# Shaping an antibody against a Brevundimonas transcriptional regulator

## The target and its site

Our target is a Brevundimonas transcriptional regulator with an XRE-family helix-turn-helix domain, and the sequence may cover only part of the protein.

The target sequence: MSDEPTASDLLKAAIGERLMIWRLALRMSRESVARKADVSVDYVYRLEQGWEDPTVTTLHALALALETNLHELLEVSGEELGLAADNAAKMRPV

The site is largely helical. Target M20, I21 and L24 form a hydrophobic patch, with R23, R27 and R30 nearby. The site also takes in target Y45, E48 and Q49, and a stretch from G78 to V94.

We start from this antibody Fv: VH: EVKLLESGPGLVQPSQTLSLTCTVSGFSLTSYDVSWVRQPPGKGLEWIAAIWYDGDKYYNSALKSRLSINRDTSKSQVFLKMNSLQTEDTAIYFCTRHGYFPSLDYWGPGTMVTVSS VL: DIQMTQSPPSLSASLGDKVTITCQASQDIFEFLAWYQQKPGKAPRQLIRYADYSSLGTPSRFSGSGSGRDFSFSISNVASEDIASYYCLQTWSLLTFGAGTKLEIK

Backbone model:
């Protein structure tokens, strides 16, 4: 049987990656995001992996925890956010 | 569809200069960084050089004096030159694209370079 | 320069085993570590990035963990197709591979 990802699987993966990239760009631990969004650390982990289908209100709480809003979180493509984070990485102390 | 393809001379003699080309498609060199990684036969992977999307260049410190990385963004090509080749430079040479927080997400198939008299 | 110490250099496992490979960084690299699988004669394949984030298409039996300096990669329920060399890569400051781990099935 094929194990090809569904459209729903791909959307959850895209959302999860976007959340992870935003969190890592802000240098936030999963523990910090979870505390601010009032969710478990394991839930943040599973969301980032694309294993959860979050509600709109959960995404909103996560956006606030990441110091942004739902509109900005969903508007910026993962590619654009990742390129911005790559630029920030070049200035990291060694 | 993201692709990278290495091309090079195959066999070269010691003391000569290696010239490798990586031709990319499916992404712009002005948007993504590219690295060169080599692997001597039966041994591990070694990162050797990178060129960032903005043209900044970085080199493995042990090899830096012999390396030069450049690109032609209009031709979607990245170039690596390595001077003063020795037999220890015999390896498969890969070019690879950086993903976010530079993670190497797409790889070419590699090109074998043998340095032998 | 960041040094990566990968252990063990080789290991032998039976089908269905769980195996664990470790990497230690010479300094704090936060979560910026990836794991690669390389089968003989092939280019490396990214399995895990950002310490524990599975790349698309990575079987669920592969997992990563860690942050800071100490990182682990595990394969649960080892299968014959898992015969490969495995490498960690730090991407915090430039790029440094671990020395690699060769997995054999006995």
């Amino acid at each position: 049987m094929s194990d090809e990802p569904t459209a729903s699987d791909l959307l959850k993966a895209a959302i999860g990656e976007r959340l992870m990239i935003w969190r890592l760009a802000l240098r936030m631990s999963r523990e910090s995001v979870a505390r601010k969004a009032d969710v478990s650390v394991d839930y943040v982990y599973r969301l980032e992996q694309g294993w959860e289908d979050p509600t709109v209100t959960t995404l909103h709480a996560l956006a606030l925890a990441l110091e942004t809003n739902l509109h900005e979180l969903l508007e910026v493509s993962g590619e654009e956010l990742g390129l911005a984070a790559d630029n920030a990485a070049k200035m990291r102390p060694v | 569809e993201v692709k990278l393809l290495e091309s090079g001379p195959g066999l070269v003699q010691p003391s000569q200069t290696l010239s490798l080309t990586c031709t990319v498609s499916g992404f712009s060199l002005t948007s993504y960084d590219v690295s060169w990684v080599r692997q001597p036969p039966g041994k591990g992977l070694e990162w050797i050089a990178a060129i960032w999307y903005d043209g900044d260049k970085y080199y493995n410190s042990a090899l830096k004096s012999r390396l030069s990385i450049n690109r032609d963004t209009s031709k979607s090509q990245v170039f690596l030159k390595m001077n003063s080749l020795q037999t220890e430079d015999t390896a498969i040479y890969f070019c690879t694209r950086h993903g976010y927080f530079p993670s190497l997400d797409y790889w070419g198939p590699g090109t074998m370079v043998t340095v032998s008299s | 320069d960041i040094q990566m110490t990968q252990s063990p250099p080789s290991l032998s496992a039976s089908l269905g085993d769980k195996v664990t490979i470790t990497c230690q960084a010479s300094q704090d690299i936060f979560e910026f570590l990836a794991w690669y699988q390389q089968k003989p004669g092939k280019a490396p394949r990214q399995l895990i990035r950002y310490a524990d984030y599975s790349s698309l298409g990575t079987p669920s039996r592969f997992s990563g963990s860690g942050s800071g300096r100490d990182f682990s990669f595990s394969i649960s329920n080892v299968a014959s197709e898992d015969i490969a060399s495995y490498y960690c890569l730090q991407t915090w400051s430039l790029l440094t591979f671990g020395a690699g781990t060769k997995l054999e099935i006995k």

Numbering runs sequentially along each chain, and antibody residues are called heavy or light. Every structure and effect here is a computational prediction, not a measurement. We compare each design with the best so far, the working design.

## The light-chain loops and heavy CDR1

We begin with light Y53N, and the predicted effect on binding is strongly favorable. The tyrosine lies against target E17, M20, E48 and Q49. Asparagine keeps the M20 contact and hydrogen-bonds to the backbone of E48, while the heavy chain picks up contacts with target L81, D86 and K90. A small polar residue may suit this acidic edge better than a bulky ring. This becomes the working design.

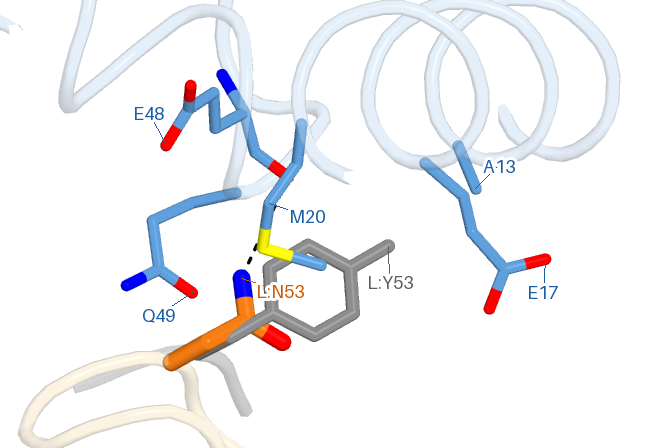
Light Y53N near target E17, M20, E48 and Q49, with the old side chain gray, the new one orange and the target blue. Only one of the repeated predictions is pictured each time, with dashes for its possible hydrogen bonds; the text follows the consensus of the predictions, so the two can differ.

Light S54L + W92D is predicted to strengthen binding. At light 92, a tryptophan resting on target R27 gives way to an aspartate that forms salt bridges with target R27 and R92. Light 54 keeps its backbone hydrogen bond to target Q49, and light D52 gains one to target Y45. Charge pairing is an appealing explanation, but the mutations come together, so we cannot divide the credit. We carry both forward.

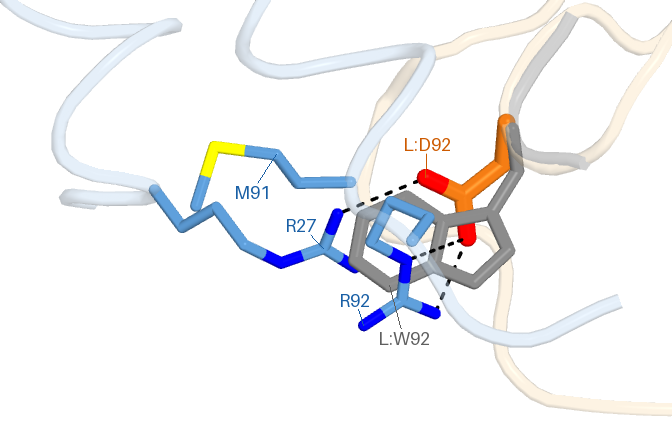
Light W92D with target R27, M91 and R92.

What heavy D33F + light L54A does to modelled binding is weaken it. Phenylalanine removes a like charge beside target D86 and rests against that residue, which sounds helpful. But the alanine hardly reaches target Q49, and light D52 loses its backbone bond to target Y45. Either mutation could be responsible, and we keep neither.

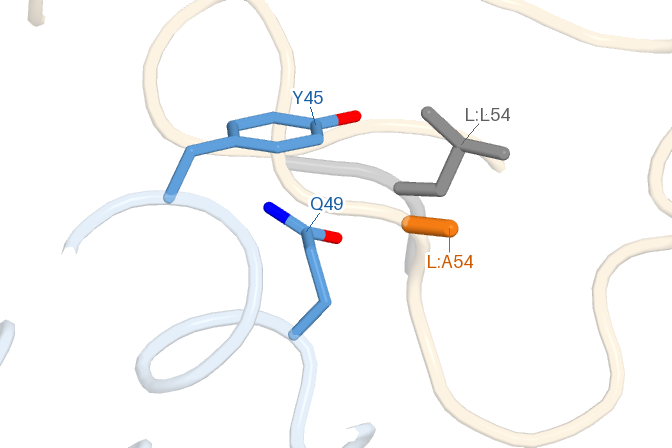
Light L54A with target Y45 and Q49.

Next is light F30Y + L54D, and predicted affinity worsens. Light F30 lies across target L24, R27, M28 and S29. Tyrosine keeps most of that and adds hydrogen bonds to R23 and the M28 backbone. The aspartate still holds target Q49 through its backbone, yet the bond from light D52 to target Y45 goes again. Perhaps the leucine helps position this loop. The working design stands.

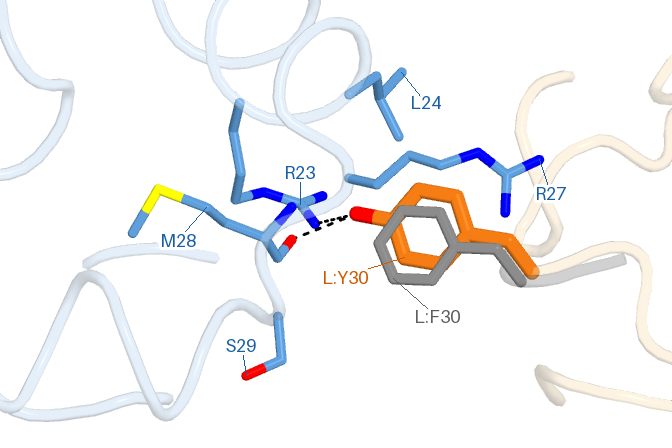
Light F30Y with target R23, L24, R27, M28 and S29.

Given light D92E, the model expects essentially unaltered binding. Glutamate makes the same salt bridges to target R27 and R92, so charge seems to matter more here than length. We stay with aspartate.

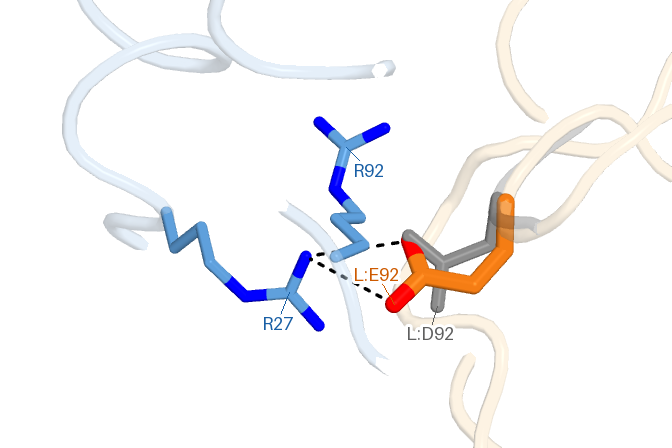
Light D92E with target R27 and R92.

For light N53Y + S93G, computed binding seems weaker than for the working design. By now the asparagine hydrogen-bonds to target Q49, and the returning tyrosine merely rests on M20 and Q49. Glycine also gives up the serine's bond to the backbone of target P93. Both polar losses may count, and we drop the pair.

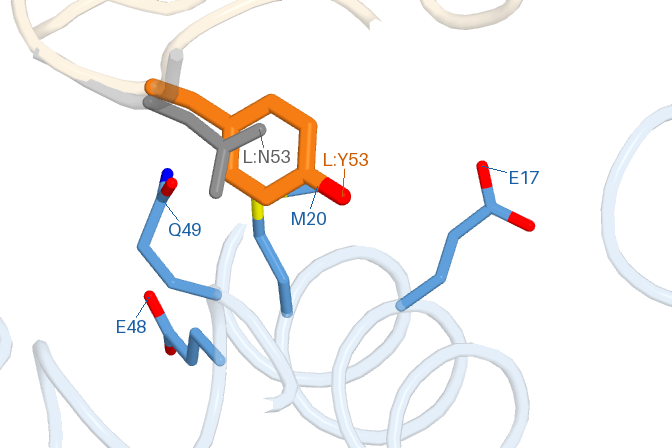
Light N53Y with target E17, M20, E48 and Q49.

## The helical faces around target D86 and L24

With heavy S31A + Y53K, we see no real predicted effect. Alanine loses the serine's hydrogen bond to target E79. Heavy Y53 sits against target L83, D86 and N87 and hydrogen-bonds to N87, whereas lysine keeps L83 and forms a salt bridge with D86. Gains and losses may cancel, and the working design stays.

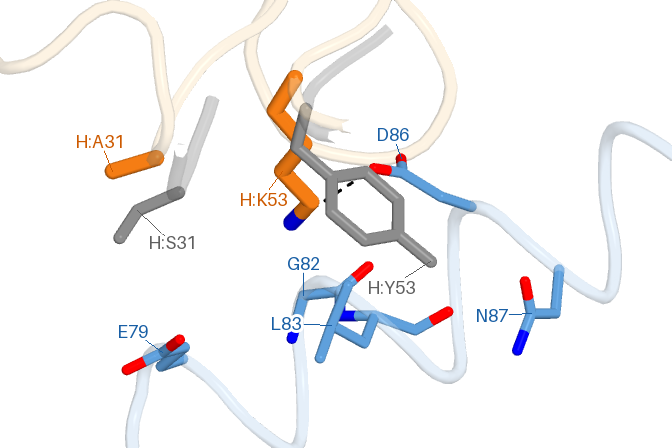
Heavy S31A + Y53K with target E79, G82, L83, D86 and N87.

Light Y50I is predicted to weaken binding sharply. The tyrosine covers target M20, I21 and L24, but isoleucine reaches only L24. The neighbors suffer too, as light E31 comes off target L24 and light D52 comes off target Y45. Hydrophobicity alone is apparently not enough, and the patch seems to need the ring's breadth. We keep the tyrosine.

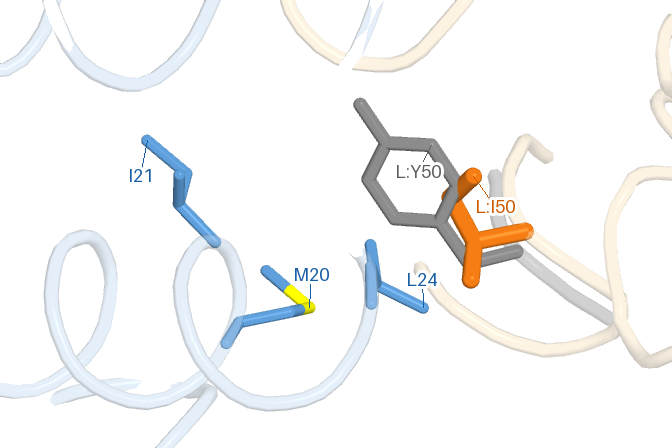
Light Y50I with target M20, I21 and L24.

What heavy F101L does to modelled binding is leave it about as it is. Leucine loses target A25 but still meets I21, L24 and A85. From this side, an aliphatic residue seems to cover the patch adequately. With nothing gained, phenylalanine stays.

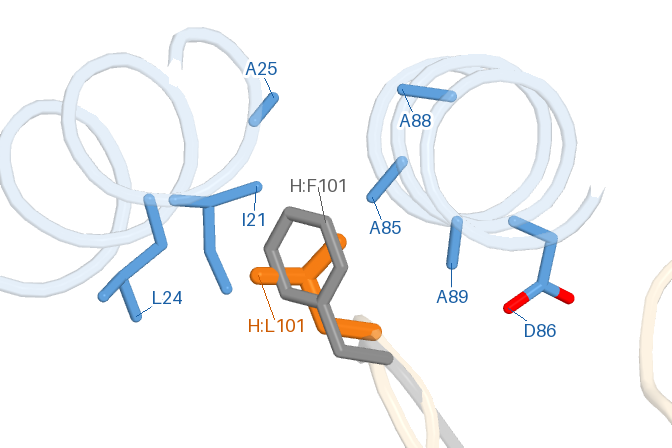
Heavy F101L with target residues including I21, L24, A25 and A85.

## The heavy-chain loops and the target's arginines

Now take heavy Y53L + light F30D, where predicted affinity falls steeply. Leucine touches only target L83, giving up D86 and N87. The aspartate abandons the phenylalanine's surface, from target L24 to S29, for a salt bridge with target R92, while light D92 loses its bridge to target R27. The new charge pair apparently cannot pay for so much lost contact, though we cannot separate the mutations. Both are discarded.

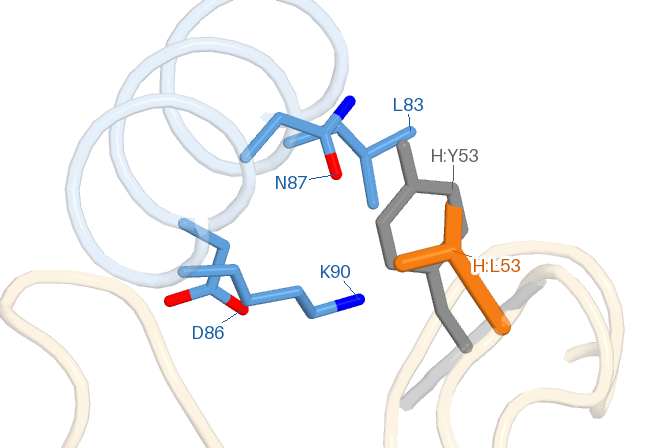
Heavy Y53L with target L83, D86, N87 and K90.

Given heavy Y53N + D56E, the model expects much the same binding. Neither new residue holds a stable contact, so the tyrosine's interactions with target L83, D86 and N87 vanish, as does the aspartate's salt bridge to target K90. The contacts don't explain why this costs so little. We leave the working design alone.

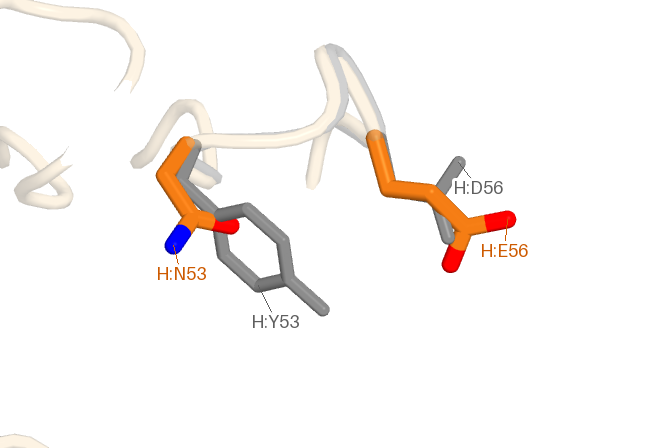
Heavy Y53N + D56E, with the old binder overlaid on the new pose and no target residue near enough to draw.

Computed binding for heavy Y53M + light D92Y seems lower than for the working design. Methionine keeps only target L83. The new tyrosine just grazes target R27, and the salt bridges to R27 and R92 are gone. Since heavy 53 has tolerated other replacements, the lost charge is the likelier cause, though that is an inference. We keep neither mutation.

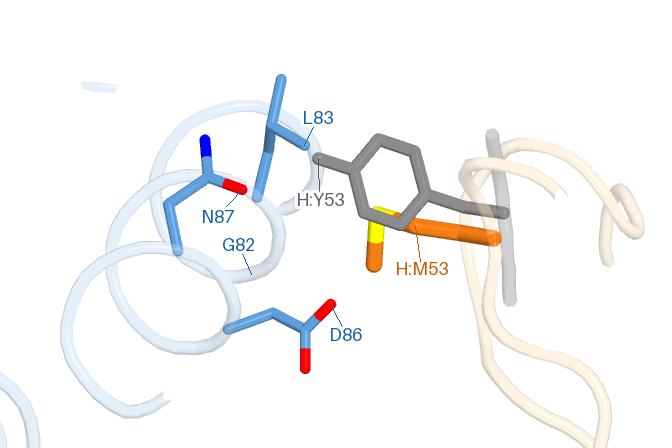
Heavy Y53M with target G82, L83, D86 and N87.

Heavy G99N has no appreciable predicted effect. Glycine only brushes target D86, and asparagine finds no lasting partner. Heavy Y100 gains a hydrogen bond to target E17 and light S93 meets target V94, with no evident benefit. Glycine remains.

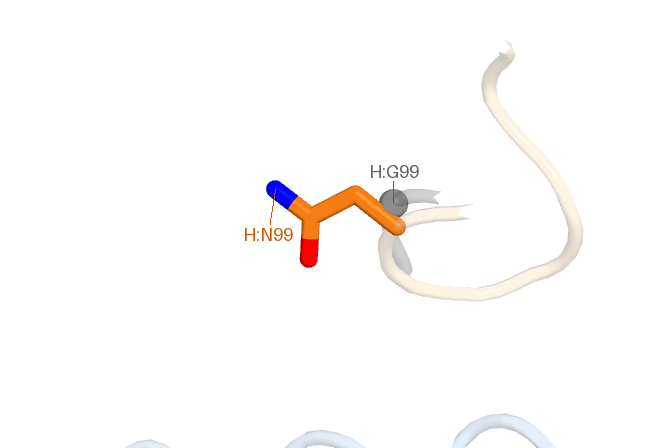
Heavy G99N, with no target residue near enough to draw.

## The hydrophobic patch and its borders

Heavy F101Y + light Y50S is predicted to weaken binding. Heavy 101 moves from target I21, L24, A25 and A85 over to E17 and M20. Serine scarcely reaches the patch that light Y50 covers, and light R49 loses its salt bridge to target E17. Both mutations plausibly leave I21 and L24 less well covered, and we set the pair aside.

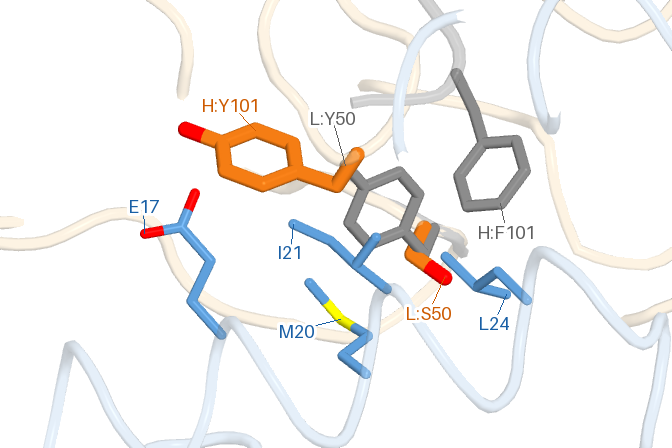
Heavy F101Y + light Y50S with target E17, M20, I21 and L24, the old binder overlaid on the new pose.

What light F30R does to modelled binding is weaken it severely. The phenylalanine lies along target L24, R27, M28 and S29, but with arginine the model cannot place the antibody reliably, so we cannot interpret new contacts. A positive charge near the target's arginines is a plausible problem. We keep phenylalanine.

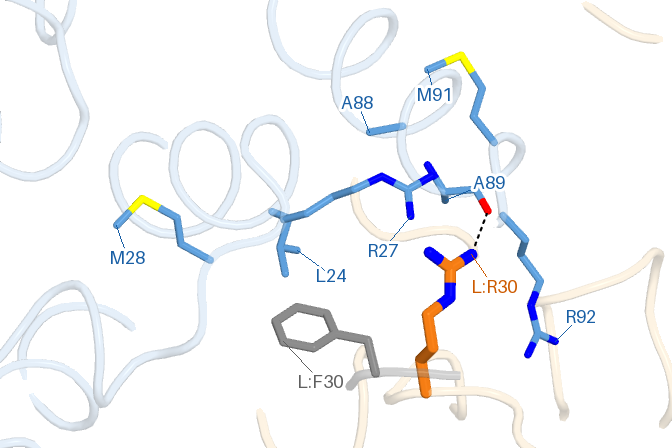
Light F30R with target residues including L24, R27, M28 and R92.

With heavy Y58E, predicted affinity is roughly maintained. The tyrosine is only just within reach of target K90, and glutamate forms no stable contact, despite its complementary charge. Heavy Y53 loses its hydrogen bond to target N87 at little apparent cost. The working design is unchanged.

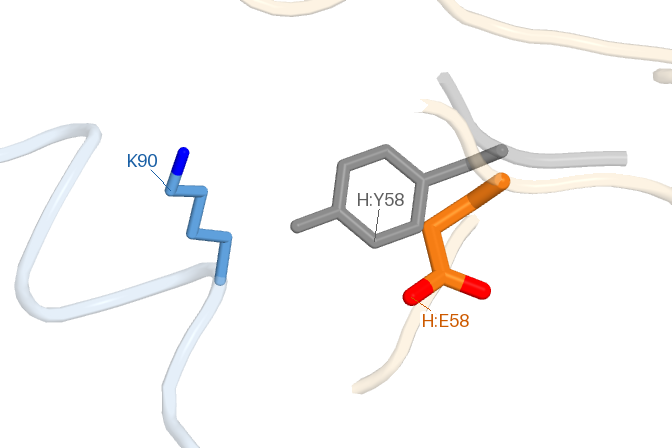
Heavy Y58E with target K90.

## The whole interface

The best design overall carries light Y53N + S54L + W92D. It is predicted to bind far better than the starting antibody, and its interface is modelled with confidence.

Its sequence: VH: EVKLLESGPGLVQPSQTLSLTCTVSGFSLTSYDVSWVRQPPGKGLEWIAAIWYDGDKYYNSALKSRLSINRDTSKSQVFLKMNSLQTEDTAIYFCTRHGYFPSLDYWGPGTMVTVSS VL: DIQMTQSPPSLSASLGDKVTITCQASQDIFEFLAWYQQKPGKAPRQLIRYADNLSLGTPSRFSGSGSGRDFSFSISNVASEDIASYYCLQTDSLLTFGAGTKLEIK

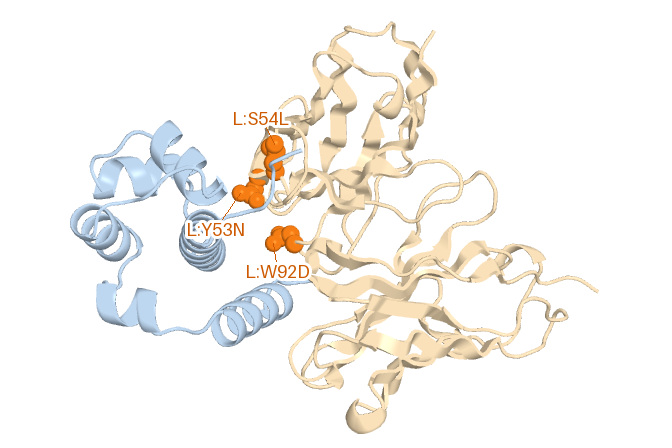
The final complex, with the target pale blue, the antibody pale orange and the side chains that differ from the start as orange spheres.

So what does this target want? The predictions favor broad coverage of target M20, I21 and L24, with tyrosine at light 50 and phenylalanine or leucine at heavy 101. Beside them, they favor phenylalanine at light 30.

Around that core, they favor asparagine at light 53, near target E48 and Q49, and either acidic residue at light 92, facing target R27 and R92. Leucine at light 54 is worth keeping, although it is never tested alone. Heavy Y100 and the salt bridges from light E31, R49 and D52 also contribute contacts, but are never mutated. Heavy 53, 56, 58 and 99 look more forgiving.

The predictions argue against shrinking light 50, placing a charge at light 30, restoring the ring at light 53 or removing the acid at light 92.